# Exploring a minibinder's interface with a Cohnella transcriptional regulator

Target sequence: MRAGIKPETVIAASADIADRDGWDQVTLANVAGYLGIRTPSLYNHVEGLPDLRQKLAVHAVAQLNERLHDAAIGYSGKQAFIEVGRSYVQFVRERPGLYEAINRVSSPKPEAFEQASDAVLHLFFRLLRPLGIHEEDTVHAVRGLRSMVHGFASLESMGGFQMKEDLMESLSKAITYYIDGISSGRK

Starting binder sequence: NNLTPKERQMALLAEYYRLAERYERLLARREAVAGGDPEEQERVRAQAATAQARMTEIRPILFGF

Computed backbone of the complex, before any changes:
């Protein structure tokens, strides 16, 4: 038996299986097979399949959160949203299994997952603040931007934008139109 | 109460903002008390957990995640 498997190695194997084969293929048996160990050895790191999948979701949302925050650095206003949106779509292209793990996380969600979710929301608040929208529109603005970015990422992952090299241009235009619309309104 | 859906939404958003500000202050306080009085460390931890729990209740209502 080799030196003990590190916790991050178990999560990395789970992530590779998710990205390669799909979220449903993240099982204790498949992870153990991927690592070349026997399934009981995984119980040193996880309490079972639900725990493994929640730990994967925590890992995945942390990576997404980091990617989005990094994309916003050095930008403000409309351009920051465009960069965040592009980074979101790129994450789903590169890590489709991690994205699925985020979307399928079981309740009650781990505290670390909820903290990352708050961090993403706070990024949107920070980017919206200089745009001067009415406070009453904040909820709708966040819902709209999130839905738009999720829709582009999800539809692309299902082949909905086949043969398009300029999906990112479409996304950029959609974000631009939306931000221009919510920034100019006053009631 | 007889709040309209819009009024309820605005009230929840205002509460979330106050909790988020409090949570940030508590995280900063947590760093400041690290390695110090255990009772103060536990008090700060509990207050942060309470704020986070309420934020966790509000966020999906308003934003779906």
């Amino acid at each position: 038996m080799r030196a003990g498997i590190k916790p991050e190695t178990v999560i990395a194997a789970s992530a590779d299986i998710a990205d390669r084969d799909g979220w449903d293929q993240v099982t204790l048996a498949n992870v153990a097979g991927y690592l070349g160990i026997r399934t009981p050895s995984l119980y040193n790191h996880v309490e079972g399949l639900p725990d493994l999948r929640q730990k994967l979701a925590v890992h995945a949302v942390a990576q997404l959160n980091e990617r989005l925050h990094d994309a916003a650095i050095g930008y403000s206003g409309k351009q920051a949203f465009i960069e965040v949106g592009r980074s979101y779509v790129q994450f789903v292209r590169e890590r489709p299994g991690l994205y699925e793990a985020i979307n399928r996380v079981s309740s009650p969600k781990p505290e670390a997952f909820e903290q990352a979710s708050d961090a993403v929301l706070h990024l949107f608040f920070r980017l919206l603040r200089p745009l001067g929208i009415h406070e009453e529109d904040t909820v709708h603005a966040v819902r709209g931007l999130r839905s738009m970015v999720h829709g582009f990422a999800s539809l692309e992952s299902m082949g909905g934008f086949q043969m398009k090299e300029d999906l990112m241009e479409s996304l950029s235009k959609a974000i631009t139109y939306y931000i221009d619309g919510i920034s100019s309104g006053r009631k | 109460n007889n709040l309209t859906p819009k009024e309820r939404q605005m009230a929840l958003l205002a509460e979330y903002y106050r909790l988020a500000e409090r949570y940030e202050r508590l995280l900063a306080r947590r760093e400041a008390v690290a390695g110090g009085d255990p009772e103060e460390q536990e008090r700060v931890r509990a207050q942060a957990a309470t704020a986070q729990a309420r934020m966790t209740e509000i966020r999906p209502i308003l934003f779906g995640f």

The target is an HTH-type transcriptional regulator MT1864/Rv1816-like C-terminal domain-containing protein from Cohnella. Its binding site is mostly helical, mixing hydrophobic residues (L121, F125, V139, V142) with charged and polar ones (including E114, Q115, D118, H122, E135, E136, R143 and R146). The 65-residue binder meets it with two helices and a terminal loop.

All structures and outcomes here come from computation, with no experimental measurement behind them. Each round mutates the binder in the best design so far and is compared with that design.

## Round 1: L13→W/F65→D

In the binder's first helix, L13 rests against target T138 and V139, while F65 in its terminal loop touches target S117, L121 and R146. What does L13→W/F65→D do?

Prediction: Binding is predicted to weaken greatly, and no reliable complex emerges. Tryptophan may be too bulky, or aspartate too polar beside L121. The starting design stays.

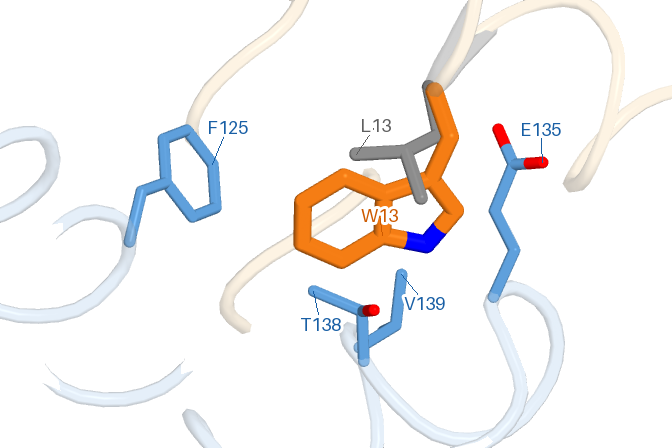
L13→W overlaid on the earlier pose near F125, E135, T138 and V139, with the old side chain gray, the new one orange and target residues blue. Here and below, any dashes link polar atoms that lie close in one sampled model; the text counts only contacts that most of the models share.

## Round 2: L13→Y/R59→K

R59, in the binder's second helix, forms salt bridges with target E114 and D118 and lies along S117 and L121. How does L13→Y/R59→K fare, with L13's contacts to T138 and V139 also involved?

Prediction: Predicted affinity falls sharply, leaving the binder's placement uncertain. Lysine keeps the charge but may not span both carboxylates as arginine does, and an aromatic ring may again crowd position 13.

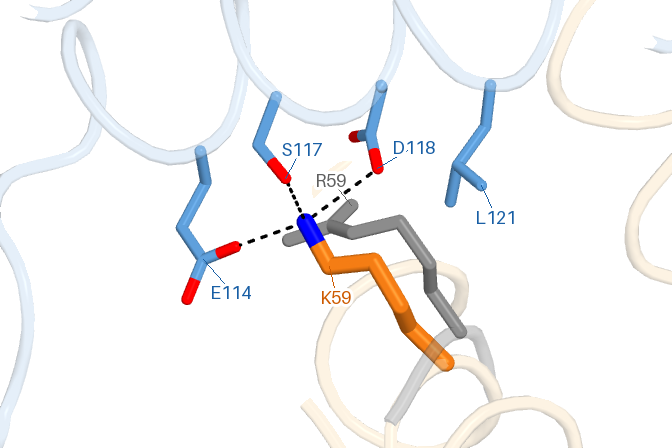
R59→K beside target E114, S117, D118 and L121.

## Round 3: Q9→M/A46→L

The binder's Q9, in the first helix, touches target V139, whereas A46, in the second, makes no lasting target contact. What follows from Q9→M/A46→L?

Prediction: This pair is predicted to strengthen binding, and both mutations are carried forward. M9 still touches V139, and its nonpolar side chain plausibly suits valine better. L46 stays off the interface but could stabilize the helix, so neither mutation earns sole credit.

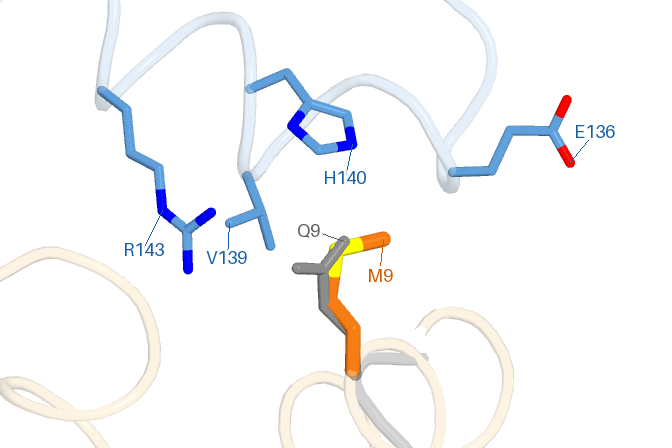
Q9→M near target E136, V139, H140 and R143.

## Round 4: Y16→M/L62→P

Binder Y16, in the first helix, hydrogen-bonds to target D118 and H122 and nestles against L121 and F125. The backbone of L62, late in the second helix, hydrogen-bonds to target R143. What happens with Y16→M/L62→P?

Prediction: The variant is expected to be a much weaker binder, with no dependable docking arrangement. Methionine lacks tyrosine's ring and hydroxyl, and proline may distort the backbone facing R143.

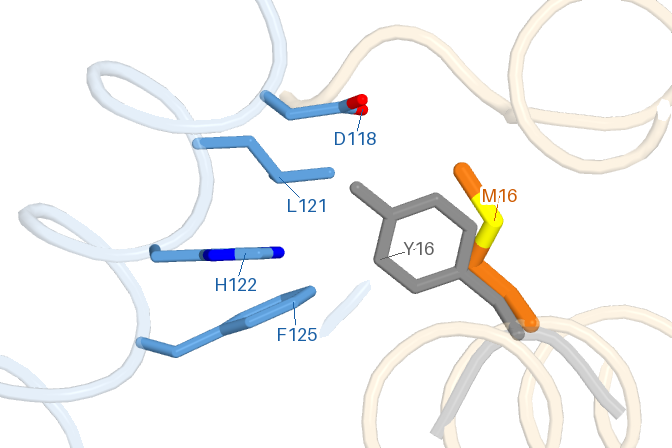
Y16→M overlaid on the earlier pose, with target D118, L121, H122 and F125.

## Round 5: M10→K/L62→Y

M10, in the binder's first helix, lies against target E135 and E136, and L62 makes its backbone bond to R143. How does M10→K/L62→Y change things?

Prediction: Predicted affinity drops steeply, and the complex cannot be modelled with confidence. Lysine looks compatible with nearby glutamates, but losing methionine's packing or accommodating tyrosine may cost more.

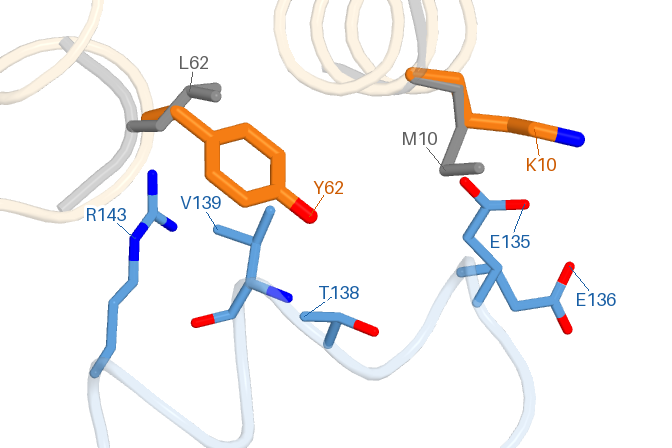
M10→K/L62→Y overlaid on the earlier pose, with target E135, E136, T138, V139 and R143.

## Round 6: Y17→M/Q52→M

Binder Y17, in the first helix, touches target F125, while Q52, in the second, grazes E114, Q115 and D118. What is the effect of Y17→M/Q52→M?

Prediction: These mutations are predicted to weaken binding. M17 keeps the F125 contact, and M52 settles against E114 and Q115. Despite some gains elsewhere, binder Y16 loses H122 and R59 loses its packing against D118, so disturbed neighbors may explain the decline.

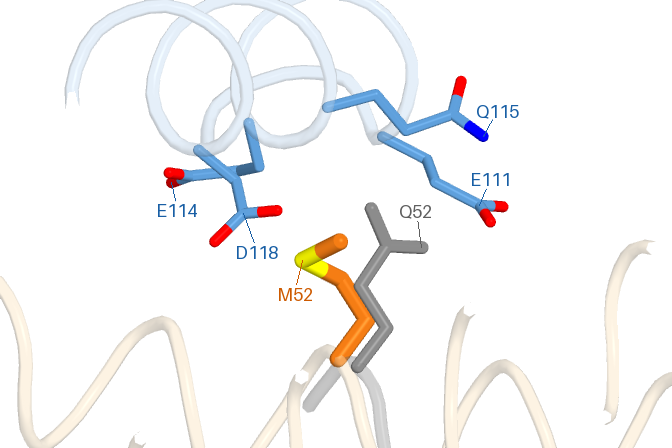
Q52→M among target E111, E114, Q115 and D118.

## Round 7: Y16→L/M55→H

Binder Y16 bonds to target D118 and H122, which M55 in the second helix only brushes. Where does Y16→L/M55→H lead?

Prediction: A far weaker binder is expected. L16 keeps only F125, while H55 takes over hydrogen bonding to D118 and H122, and binder Y23 loses its bond to Q115. Supplying those bonds from another position apparently cannot replace tyrosine's combined bonding and packing.

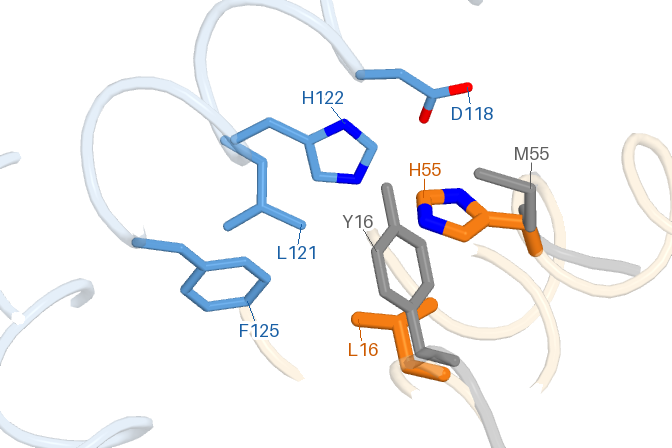
Y16→L/M55→H facing target D118, L121, H122 and F125.

## Round 8: Y16→F/Q52→N

The binder's Y16 hydroxyl reaches target D118 and H122, and Q52 sits loosely by E114, Q115 and D118. What comes of Y16→F/Q52→N?

Prediction: Binding is predicted to weaken severely, with no trustworthy pose. Phenylalanine differs only in lacking the hydroxyl, suggesting that this group matters, although the shorter N52 could contribute.

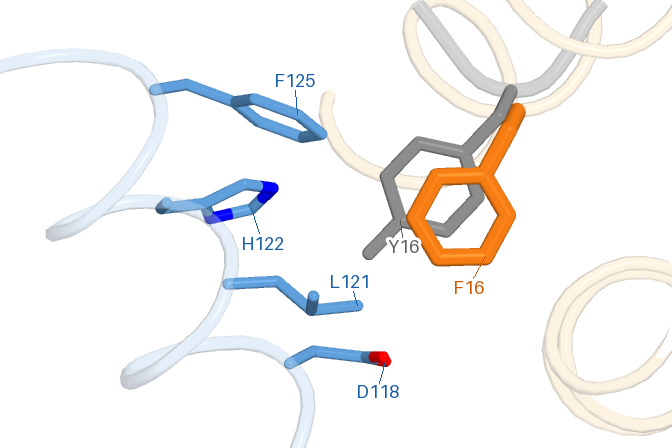
Y16→F near target D118, L121, H122 and F125.

## Round 9: Y17→R/P60→Q

Binder Y17 leans on target F125, and P60, in the second helix, has no persistent target partner. How does Y17→R/P60→Q compare?

Prediction: Predicted affinity rises, and both mutations join the best design so far. R17 retains F125 and adds a salt bridge to E135, while Q60 just skims K109. Binder Y23 also gains a hydrogen bond to E111. The benefit could come from charge pairing, from a more regular helix without proline, or from both.

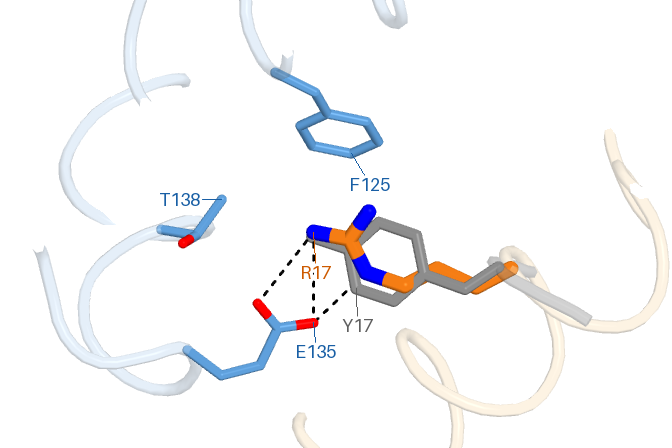
Y17→R beside target F125, E135 and T138.

## Round 10: Y23→I/T56→H

Y23, in the binder's first helix, hydrogen-bonds to target E111 and Q115, and T56, in the second, touches E114. What does Y23→I/T56→H bring?

Prediction: The design is expected to be a much weaker binder. H56 bonds to E111 and D118, but I23 loses touch with the target. The salt bridge from binder R30 to E111 and the bond from Q52 to D118 also disappear. Histidine's gains probably fail to offset this disrupted polar network.

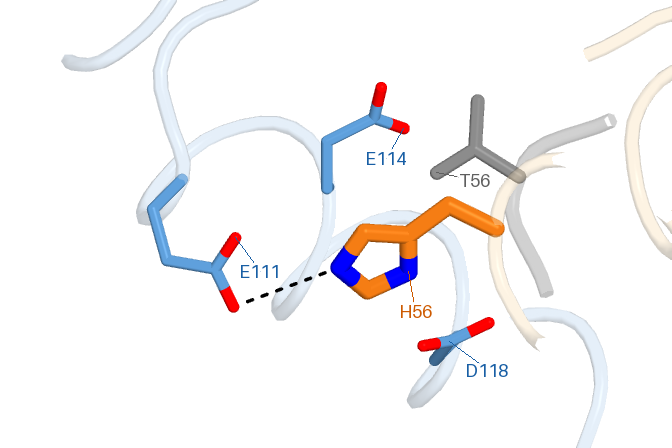
T56→H among target E111, E114 and D118.

## Round 11: Y16→W/F65→N

Binder Y16 bonds to target D118 and H122, while F65 covers S117, V120, L121 and R146. What results from Y16→W/F65→N?

Prediction: Predicted affinity falls a long way. W16 preserves the packing and the D118 bond but not the H122 bond, and N65 makes only glancing contacts. Losing that bond, the hydrophobic cover over V120 and L121, or both could be responsible.

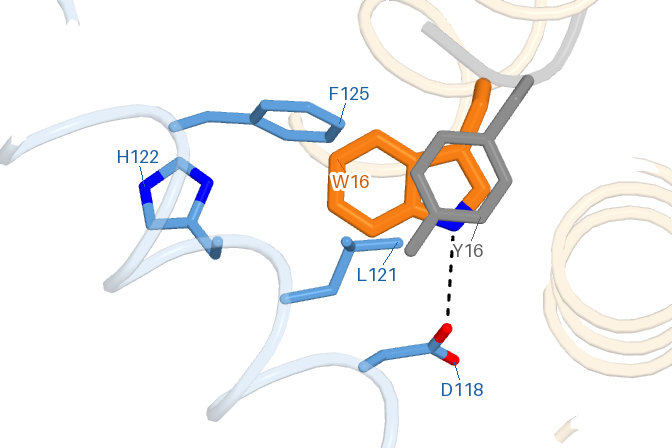
Y16→W against target D118, L121, H122 and F125.

## Round 12: Y23→F/L62→I

Binder Y23 hydrogen-bonds to target E111 and Q115, and L62's backbone to R143. How does Y23→F/L62→I perform?

Prediction: Weaker binding is predicted. F23 still rests on Q115 but loses its hydrogen bonds, whereas I62 keeps the R143 bond and adds contact with V139. The missing hydroxyl seems the likelier cause, though isoleucine is also less favorable in a helix.

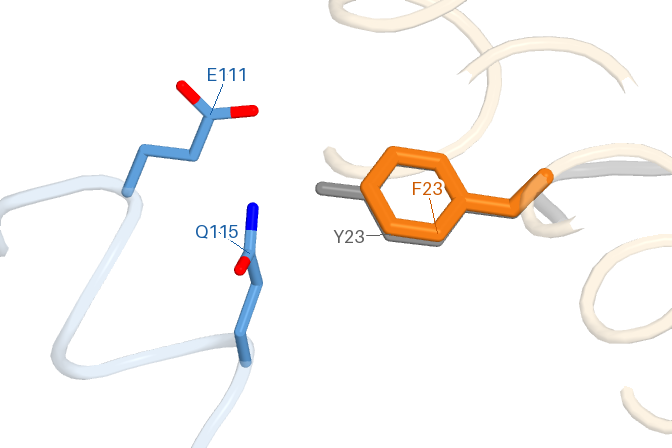
Y23→F near target E111 and Q115.

## Round 13: K6→S/R17→M

In the binder's first helix, K6 forms a salt bridge with target E136, and R17 forms one with E135 while touching F125. What happens with K6→S/R17→M?

Prediction: Predicted affinity is essentially unchanged, so the best design so far stays. Both salt bridges vanish, M17 keeps F125, and binder L13 shifts from E135 to T138. These charge pairs appear dispensable, which cautions against crediting round 9 to the R17 salt bridge alone.

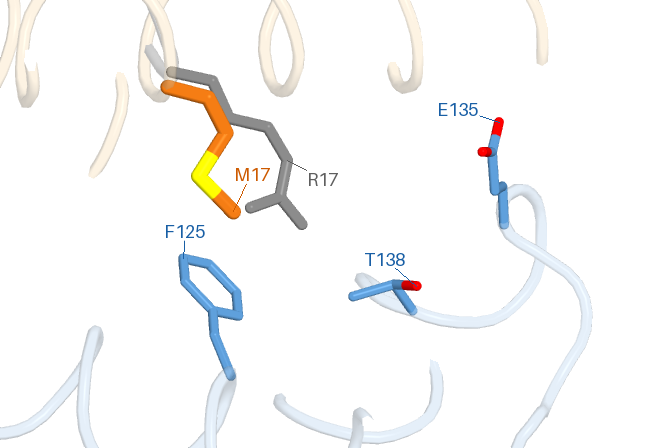
R17→M beside target F125, E135 and T138.

## Round 14: L27→F/R59→E

L27, in the binder's first helix, only grazes target Q115, while R59 pairs with E114 and D118. What is the outcome of L27→F/R59→E?

Prediction: Binding is predicted to weaken drastically, and no convincing complex forms. Glutamate at 59 would probably repel both target carboxylates, though an effect of the bulkier F27 cannot be excluded.

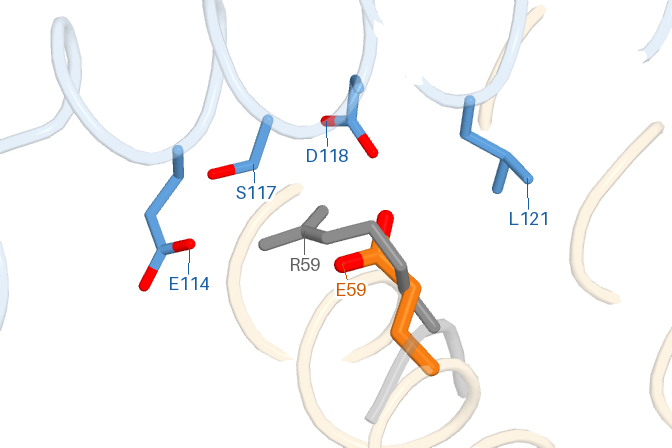
R59→E overlaid on the earlier pose, with target E114, S117, D118 and L121.

## Round 15: L27→Q/F65→S

Binder L27 brushes target Q115, and F65 lies over S117, V120, L121 and R146. How does L27→Q/F65→S turn out?

Prediction: This variant is expected to be a far weaker binder. Q27 remains marginal, near E111 and Q115, while S65 hydrogen-bonds to R146 but gives up phenylalanine's packing. As with aspartate and asparagine, a small polar residue seems poorly suited to this patch.

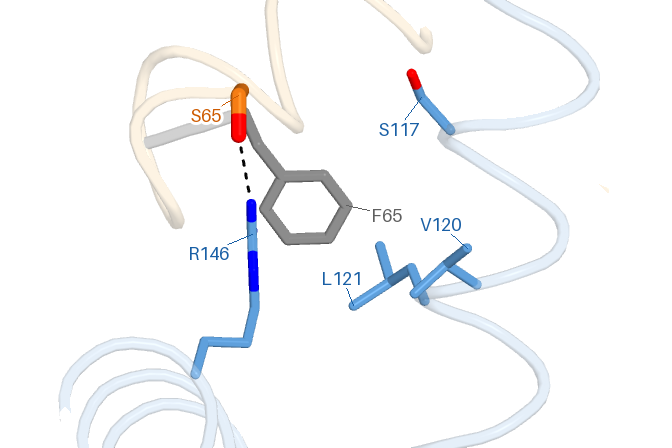
F65→S near target S117, V120, L121 and R146.

## What this target wants from a binder

The best design overall comes from round 9 and carries Q9→M/Y17→R/A46→L/P60→Q. Its interface is modelled confidently, and its predicted affinity is far above that of the start.

Final binder sequence: NNLTPKERMMALLAEYRRLAERYERLLARREAVAGGDPEEQERVRLQAATAQARMTEIRQILFGF

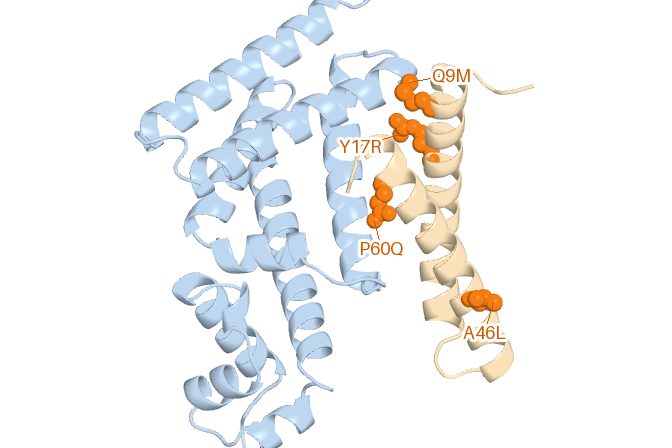
The final complex, with the target pale blue, the binder pale orange and side chains that differ from the start as orange spheres.

The predictions favor a hydrophobic center with well-placed polar partners, although mutations always came in pairs, so individual roles are inferred. Binder Y16 appears to need both ring and hydroxyl, packing against target L121 and F125 while bonding to D118 and H122. Arginine at 59 suits the acidic E114 and D118, and tyrosine at 23 suits E111 and Q115.

The favored nonpolar side chains are phenylalanine at 65 over target V120 and L121, leucine at 13 by F125, and methionine at 9 by V139. Binder F63, never mutated, also lies against L121, F125, V139 and V142. The salt bridges from positions 6 and 17 look optional.

The predictions argue against aromatic bulk at 13, small polar residues at 65, replacing Y16, Y23 or R59, and adding new hydrogen bonds at the expense of established contacts.